A tyrosine on a loop, just past a helix bearing asparagine, leucine and valine, is the landmark of this site on a GIY-YIG domain-containing protein from a Gammaproteobacteria bacterium. Its designed partner is a helical minibinder of 64 residues.

Target sequence: MSDKTELTQHHVYVIELDKEVLRFDDFMLANPAYKQGMPCFFVGETRHSPKKRFNYHLVGYKSHEYIRRYARRLAPEYYASLNPVNADQAKEVENHLAAKLRTMGYAVWQHTDVLNARRLKKSQAHLQHGHMYYHFVSA

Starting binder: MSLLEELFSVESREGFVEKLRRADPEELRELWREIAESEDPEESEEAKRAFLARVEEELERQGR

Folding the sequences together gives this model.
């Protein structure tokens, strides 16, 4: 039986984002503990190498607008020692890394924030129909 | 080292853009062919098309 570890290895990675992302309300809502002046990051996991995935973000392949437009560089100082990870643990390692960066006062964007932002936009559409909703989805 | 290998070695947007902009049309067409003919089993056809579109965009920028 072949060694499945090589076929199931994933990588976590961190991309520094231009601070212009701080203009966006959904980005800031995802980062209530952000300390002014600290860097902004995207944190993800991939079956590719971080450098290959970075290239794919830049060309727009499965890349959220904030990463495609505002990615500046890979930040291997935060992730190089964590790789490789098993595919079944990659999301957990990603989430732990993102949480650690947030406790340091950095702003972080993840795929789960994309999903939350889409949900919040649906809730806010009700405001255009004469209904005002103050829904802050927490927990 | 091929241009494709150089692109996959960059760690910044500035480096990625600079390498594409420094390539002449013949180098860009060779890059296009190398991406199109890639046999990486982990690379989807959608990812290839996105990369190819970016190379074609640069060719158009240089040829106008």
């Amino acid at each position: 039986m072949s060694d499945k570890t090589e076929l199931t290895q994933h990588h976590v990675y961190v991309i520094e984002l231009d601070k212009e992302v701080l203009r966006f309300d959904d980005f800031m809502l995802a980062n209530p503990a952000y300390k002014q002046g600290m860097p902004c990051f995207f944190v993800g996991e991939t079956r590719h190498s971080p450098k290959k995935r970075f290239n794919y973000h830049l060309v727009g392949y499965k890349s959220h607008e904030y990463i495609r437009r505002y990615a500046r560089r890979l930040a291997p100082e935060y992730y190089a020692s964590l790789n490789p990870v098993n595919a079944d643990q990659a999301k957990e390692v990603e989430n732990h890394l993102a949480a650690k960066l947030r406790t340091m006062g950095y702003a972080v964007w993840q795929h789960t924030d994309v999903l939350n932002a889409r949900r919040l936009k649906k809730s806010q559409a009700h405001l255009q129909h004469g209904h005002m909703y103050y829904h802050f989805v927490s927990a | 080292m091929s241009l494709l290998e150089e692109l996959f070695s960059v760690e910044s947007r500035e480096g990625f853009v600079e390498k594409l902009r420094r390539a002449d049309p013949e180098e860009l067409r060779e890059l296009w062919r190398e991406i199109a003919e890639s046999e990486d089993p982990e690379e989807s056809e959608e990812a290839k098309r996105a990369f190819l579109a970016r190379v074609e965009e640069e060719l158009e920028r240089q040829g106008r």

Every structure and binding effect described here comes from computation, and none has been measured at the bench. Each candidate makes one or more replacements in the working design, meaning the best binder so far, and is compared with it.

Q: Binder Leu7, in the first helix, forms a hydrogen bond through its backbone to target Asn55. What does L7P do?

A: It is predicted to be strongly deleterious. The model finds no reliable placement for the binder. Proline lacks an amide hydrogen and strains helices, so it probably distorts the backbone that meets Asn55.

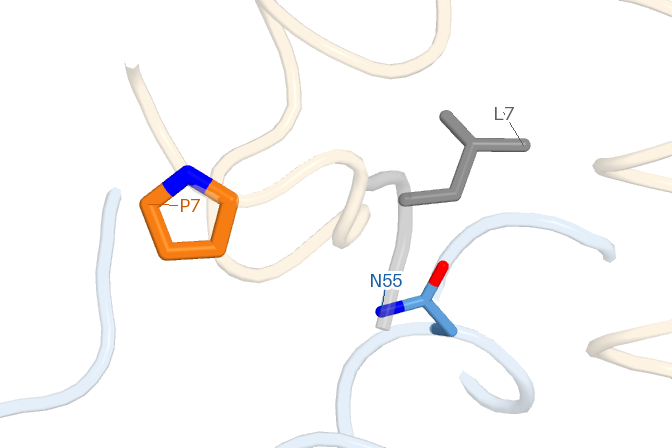
L7P overlaid on the earlier pose near target Asn55, with the old side chain gray, the new one orange and the target blue. Only one of the repeated predictions is pictured each time, with dashes for its possible hydrogen bonds; some don't hold up in repeat predictions, and the text doesn't count them.

Q: Binder Arg13, in the second helix, lies against target Leu58 and hydrogen-bonds to the backbone of target Arg68, Arg69 and Ala71, while its own backbone pairs with that of target Arg72. How does R13M fare?

A: This candidate is much less likely to bind, by the model. Methionine keeps the Leu58 contact and the backbone pairing, but the side-chain hydrogen bonds vanish, and binder Phe51 leaves target Asn55. A greasy chain apparently cannot stand in for a guanidinium group donating to backbone carbonyls.

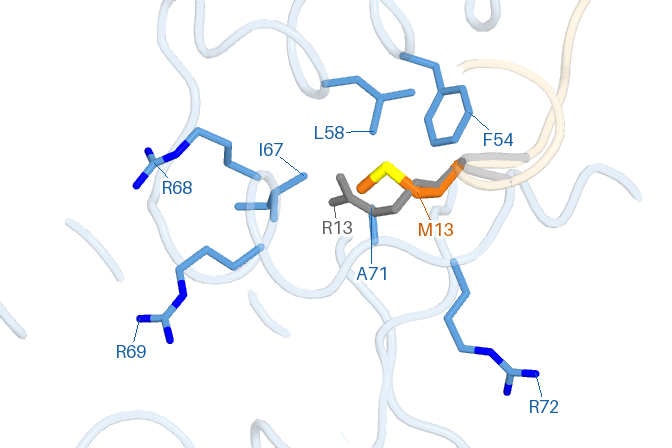
R13M among target Leu58, Arg68, Arg69, Ala71 and Arg72.

Q: On the same helix, binder Phe16 rests on target Asn55, Leu58 and Val59. What follows from F16N?

A: By the model, binding becomes far less likely. No trustworthy pose emerges. Small, polar asparagine is presumably a poor cover for the largely nonpolar patch beneath the ring.

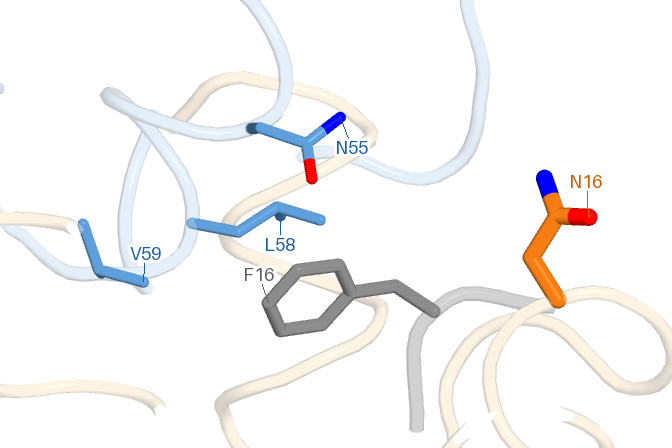
F16N overlaid on the earlier pose, with target Asn55, Leu58 and Val59.

Q: Binder Glu11, in a loop, lies against target Lys51 and Leu74, with a salt bridge to the first and a backbone hydrogen bond to the second. What is the effect of E11N?

A: The replacement is predicted to be deleterious. Asparagine retains the Leu74 interactions but loses Lys51, suggesting that glutamate's reach and charge add something beyond the backbone pairing.

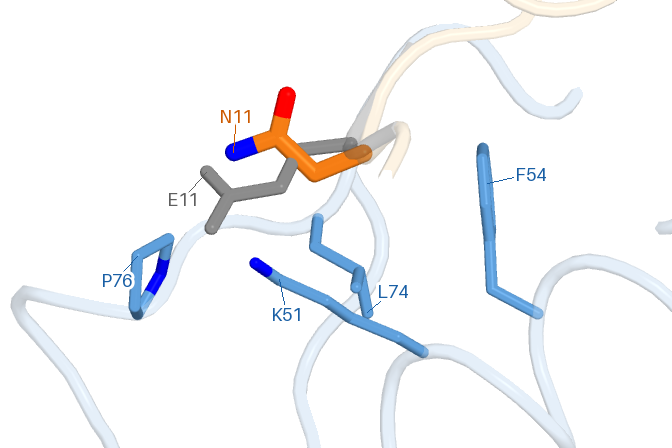
E11N with target Lys51, Phe54, Leu74 and Pro76.

Q: Binder Val10, in a loop, grazes target Lys51, Phe54 and Asn55, while binder Arg54, in the fourth helix, leans on target Val59. How does V10I/R54K compare?

A: The pair is less likely to bind, by the model. Both new residues keep the old partners, so the contacts neither explain the decline nor show which replacement causes it.

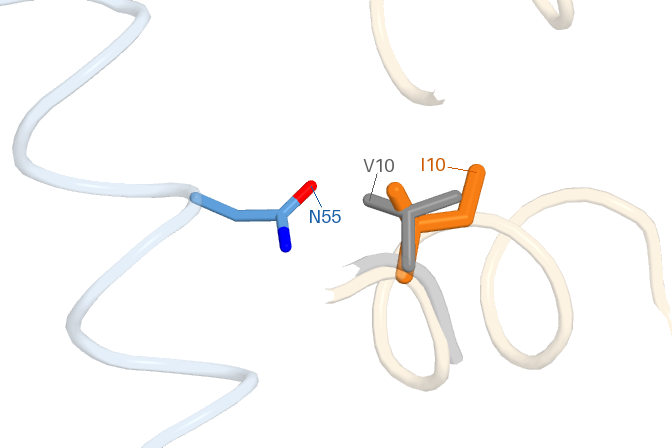
V10I beside target Asn55.

Q: Binder Val10 sits at the fringe of the interface, and binder Arg13 reaches past target Leu58 to the target backbone. What happens with V10T/R13F?

A: The prediction is strongly deleterious. The binder shifts: its Phe13 finds no stable partner, its Thr10 only brushes target Asn55, and its Phe51 leaves target Asn55 and Tyr56. Losing arginine's hydrogen bonds is a plausible cause, given R13M, though this candidate cannot separate the two replacements.

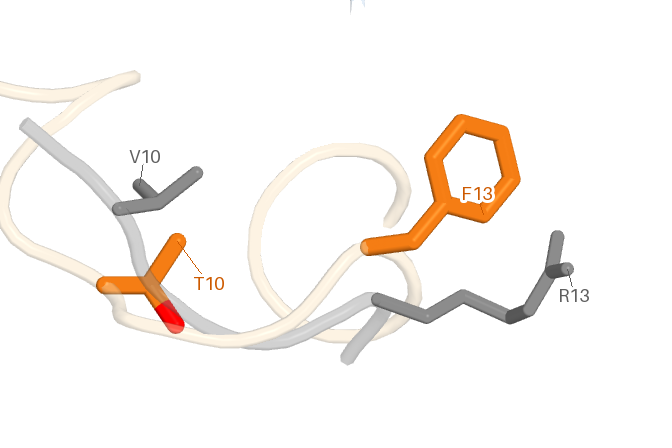
V10T/R13F, with the old binder overlaid on the new pose.

Q: Binder Glu43, in a loop, makes only glancing contact with target Tyr56. Does E43D change the outlook?

A: It is predicted to be neutral and is not kept. Aspartate gains a salt bridge to target Lys52 and a hydrogen bond to Tyr56, while binder Glu42 loses its backbone hydrogen bond to target Arg47. The gains and the loss may cancel.

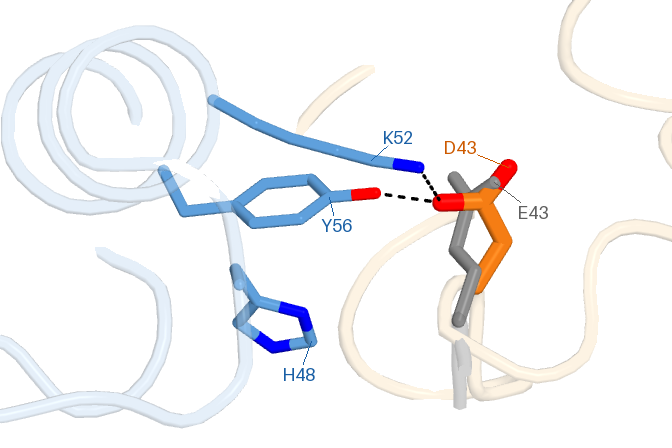
E43D with target His48, Lys52 and Tyr56.

Q: Binder Phe8, in the first helix, sits against target Lys52 and Asn55. What comes of F8L?

A: This candidate is more likely to bind, by the model, and becomes the working design. Leucine rests on Lys52, and binder Phe51 loses contact with target Tyr56. The contacts offer no clear explanation, although leucine may fit the space more comfortably than a rigid ring.

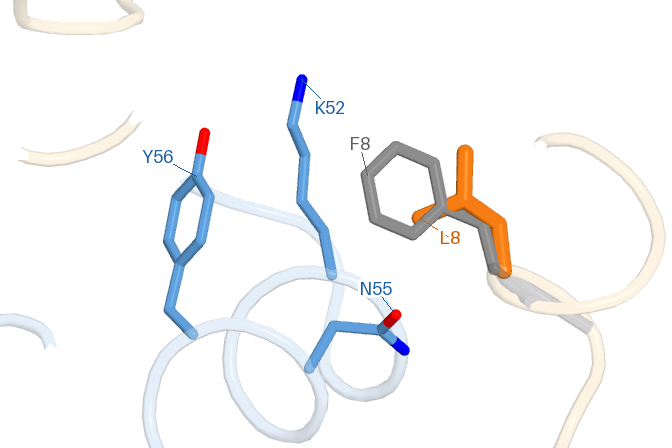
F8L with target Lys52, Asn55 and Tyr56.

Q: Binder Glu43 still just skims target Tyr56. How does E43Y fare?

A: A strongly deleterious effect is predicted. Tyrosine settles against target Lys52 and Tyr56, and binder Glu42 trades its bond to target Arg47 for contacts with target His48. The bulky ring may displace the loop, and it removes a negative charge near Lys52 that aspartate preserves.

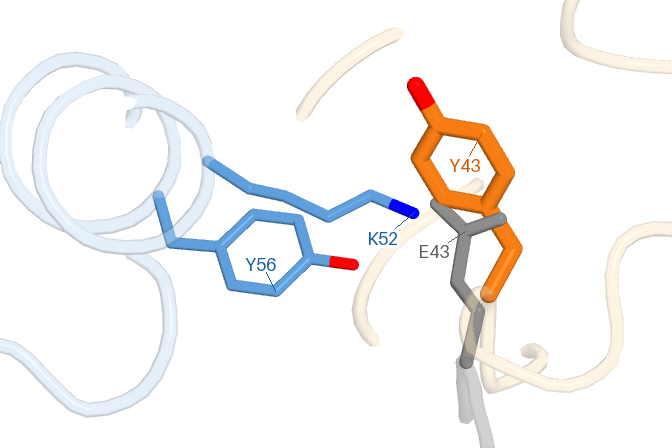
E43Y with target Lys52 and Tyr56.

Q: In the working design, binder Ala50 on the fourth helix lightly touches target Val59 and Tyr61. What does A50E do?

A: The binder is far less likely to bind, by the model. It no longer has a dependable pose. There is probably little room for a longer, charged side chain against this nonpolar surface.

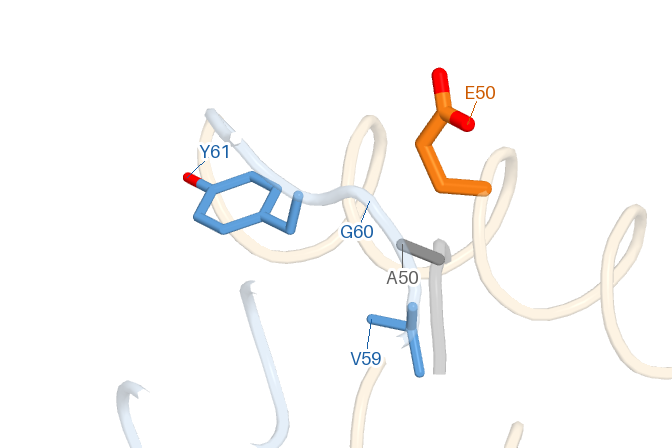
A50E with target Val59, Gly60 and Tyr61.

Q: Binder Glu46, a turn earlier in that helix, lies along target Tyr61. What is the result of E46L?

A: It is predicted to be highly deleterious. Leucine moves onto target Asn55, Tyr56 and Val59, and its surroundings rearrange. New contacts form, but binder Glu42, Ser44 and Ala47 lose their links to target Arg47, Tyr61 and Tyr56, respectively. The leucine seems to draw the helix into a less favorable position.

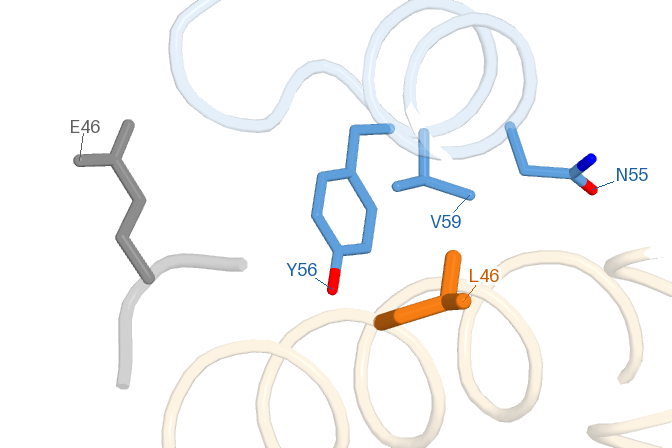
E46L with target Asn55, Tyr56 and Val59, the old binder overlaid on the new pose.

Q: Binder Leu7 offers its backbone to target Asn55, and binder Leu8 rests on target Lys52. How does L7M/L8E compare?

A: By the model, this pair is much less likely to bind. Met7 keeps the hydrogen bond, but Glu8 only grazes target Lys51, Lys52 and Asn55, forming no salt bridge. Lost packing at position 8 is a likely cause, although methionine may contribute.

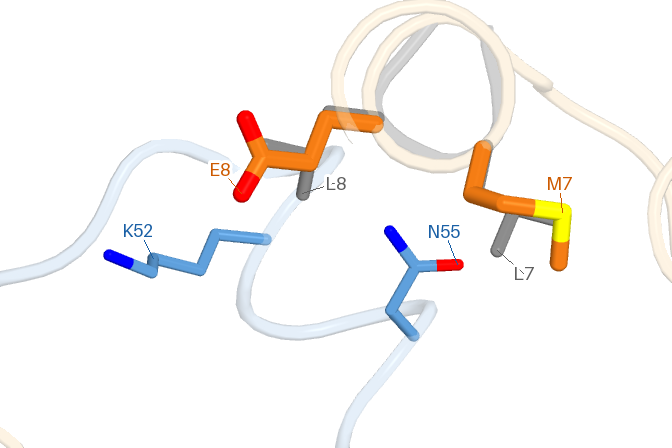
L7M/L8E with target Lys52 and Asn55.

Q: What happens when binder Leu8, in contact with target Lys52, undergoes L8V alone?

A: The replacement is predicted to be strongly deleterious. Valine scarcely reaches target Lys51, Lys52 or Asn55. Being shorter and less suited to helices, it suggests that this position needs leucine's shape as well as its nonpolar character.

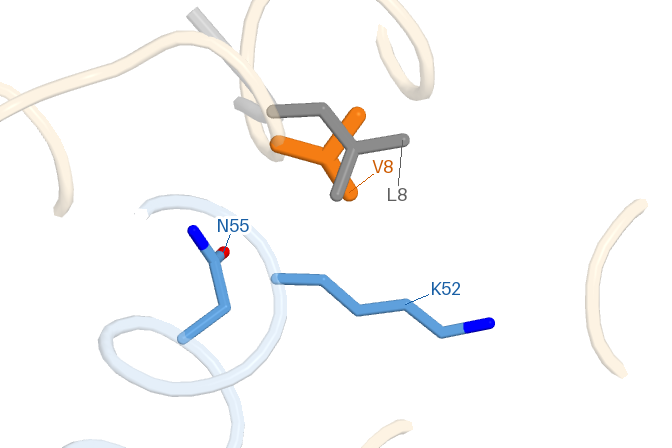
L8V with target Lys52 and Asn55.

Q: Binder Arg13 currently touches target Leu58 and bonds to the backbone of target Arg68, Ala71 and Arg72. What follows from R13E?

A: Binding is far less likely, by the model. The binder cannot be placed with confidence. Glutamate cannot donate the hydrogen bonds that arginine's side chain does, and its charge probably repels the carbonyl oxygens, despite the target's nearby arginines.

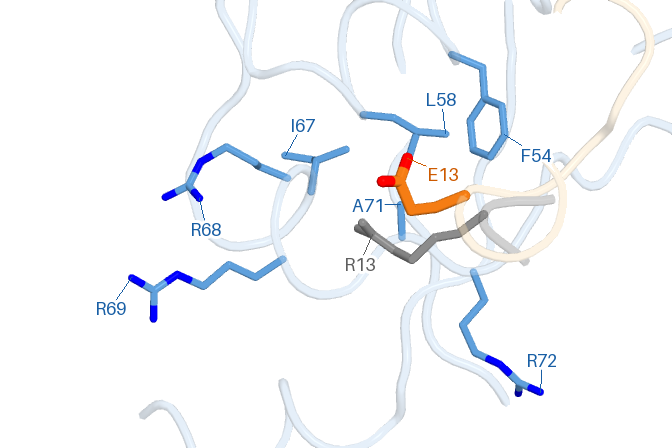
R13E overlaid on the earlier pose, with target Leu58, Arg68, Arg69, Ala71 and Arg72.

Q: Binder Ser9, in the first helix, brushes target Lys51, and binder Ser44, in a loop, hydrogen-bonds to target Tyr61. What is the effect of S9A/S44P?

A: The pair is predicted to be beneficial, and both replacements join F8L in the working design. Ala9 remains marginal, while Pro44 exchanges the hydrogen bond for packing against target Tyr56 and Tyr61. Proline sits well on aromatic rings and may stiffen the loop, and alanine may steady its helix, but neither can be credited alone.

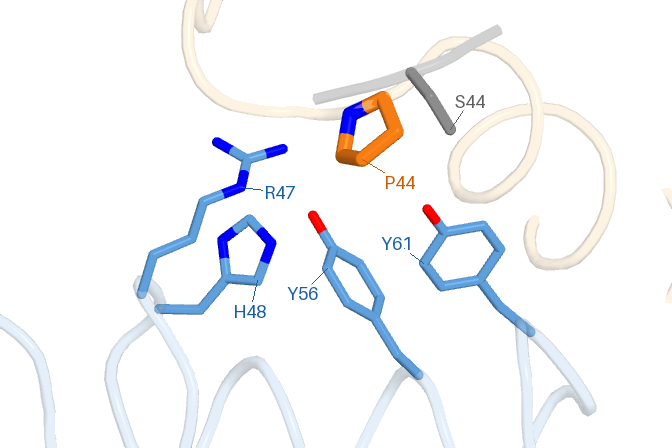
S44P with target Arg47, His48, Tyr56 and Tyr61.

Q: Binder Ala50 and Phe51, neighbors in the fourth helix, now both rest on target Val59. How does A50L/F51I fare?

A: This candidate is less likely to bind, by the model. Both residues keep Val59, with Leu50 adding target Tyr61 and Ile51 adding target Tyr56. The extra contacts do not account for the decline, which might reflect crowding or the loss of the ring.

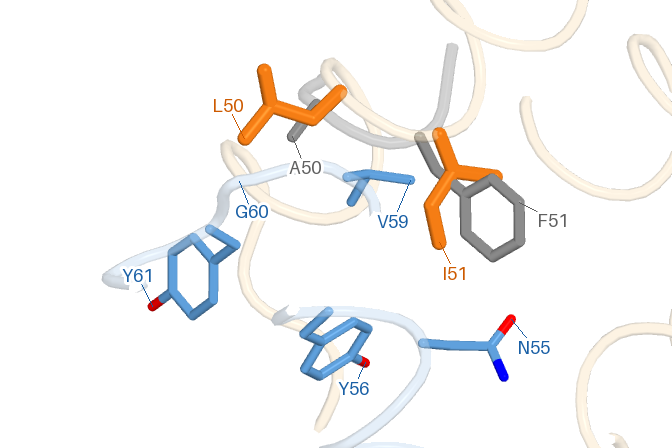
A50L/F51I with target Tyr56, Val59 and Tyr61.

Q: Binder Val10 lies at the edge of contact with target Lys51, Phe54, Asn55 and Leu74. What does V10T do on its own?

A: It is predicted to be neutral, so the working design stands. Threonine keeps the same faint contacts, though binder Ser12 leaves target Arg73. Its similarity to valine in shape probably suffices, which points to R13F as the main liability in V10T/R13F.

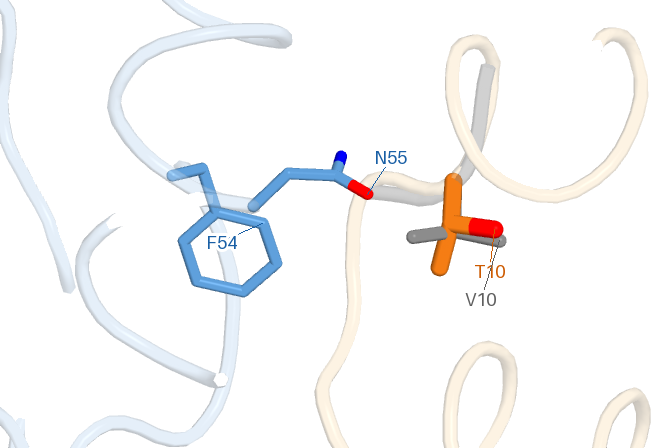
V10T with target Phe54 and Asn55.

The best design overall carries F8L/S9A/S44P and is much more likely to bind than the starting binder, by the model, with a confidently predicted interface.

Final binder: MSLLEELLAVESREGFVEKLRRADPEELRELWREIAESEDPEEPEEAKRAFLARVEEELERQGR

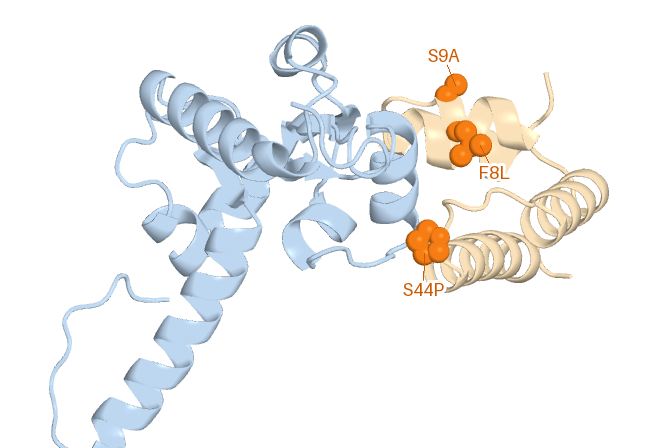
The whole final complex, with the target pale blue, the binder pale orange and the side chains changed by F8L/S9A/S44P as orange spheres.

For this target, the predictions favor arginine at binder position 13, donating hydrogen bonds to the target backbone at Arg68, Arg69 and Ala71, and phenylalanine at 16, covering target Asn55, Leu58 and Val59. They favor glutamate at 11 for target Lys51, and an intact first helix presenting its backbone to target Asn55. At position 8, beside target Lys52 and Asn55, leucine is preferred to phenylalanine or valine. Against target Tyr56 and Tyr61 they favor proline at 44, tested only together with alanine at 9, while the fourth helix does best keeping binder Glu46, Ala50, Phe51 and Arg54 along target Tyr61 and Val59.

Threonine at binder position 10 and aspartate at 43 appear tolerated. The predictions argue against proline at 7, any of the tested substitutes for arginine at 13, asparagine at 11 or 16, tyrosine at 43, leucine at 46 and glutamate at 50. They also caution against adding bulk or nonpolar surface near the target's tyrosines merely to gain contacts.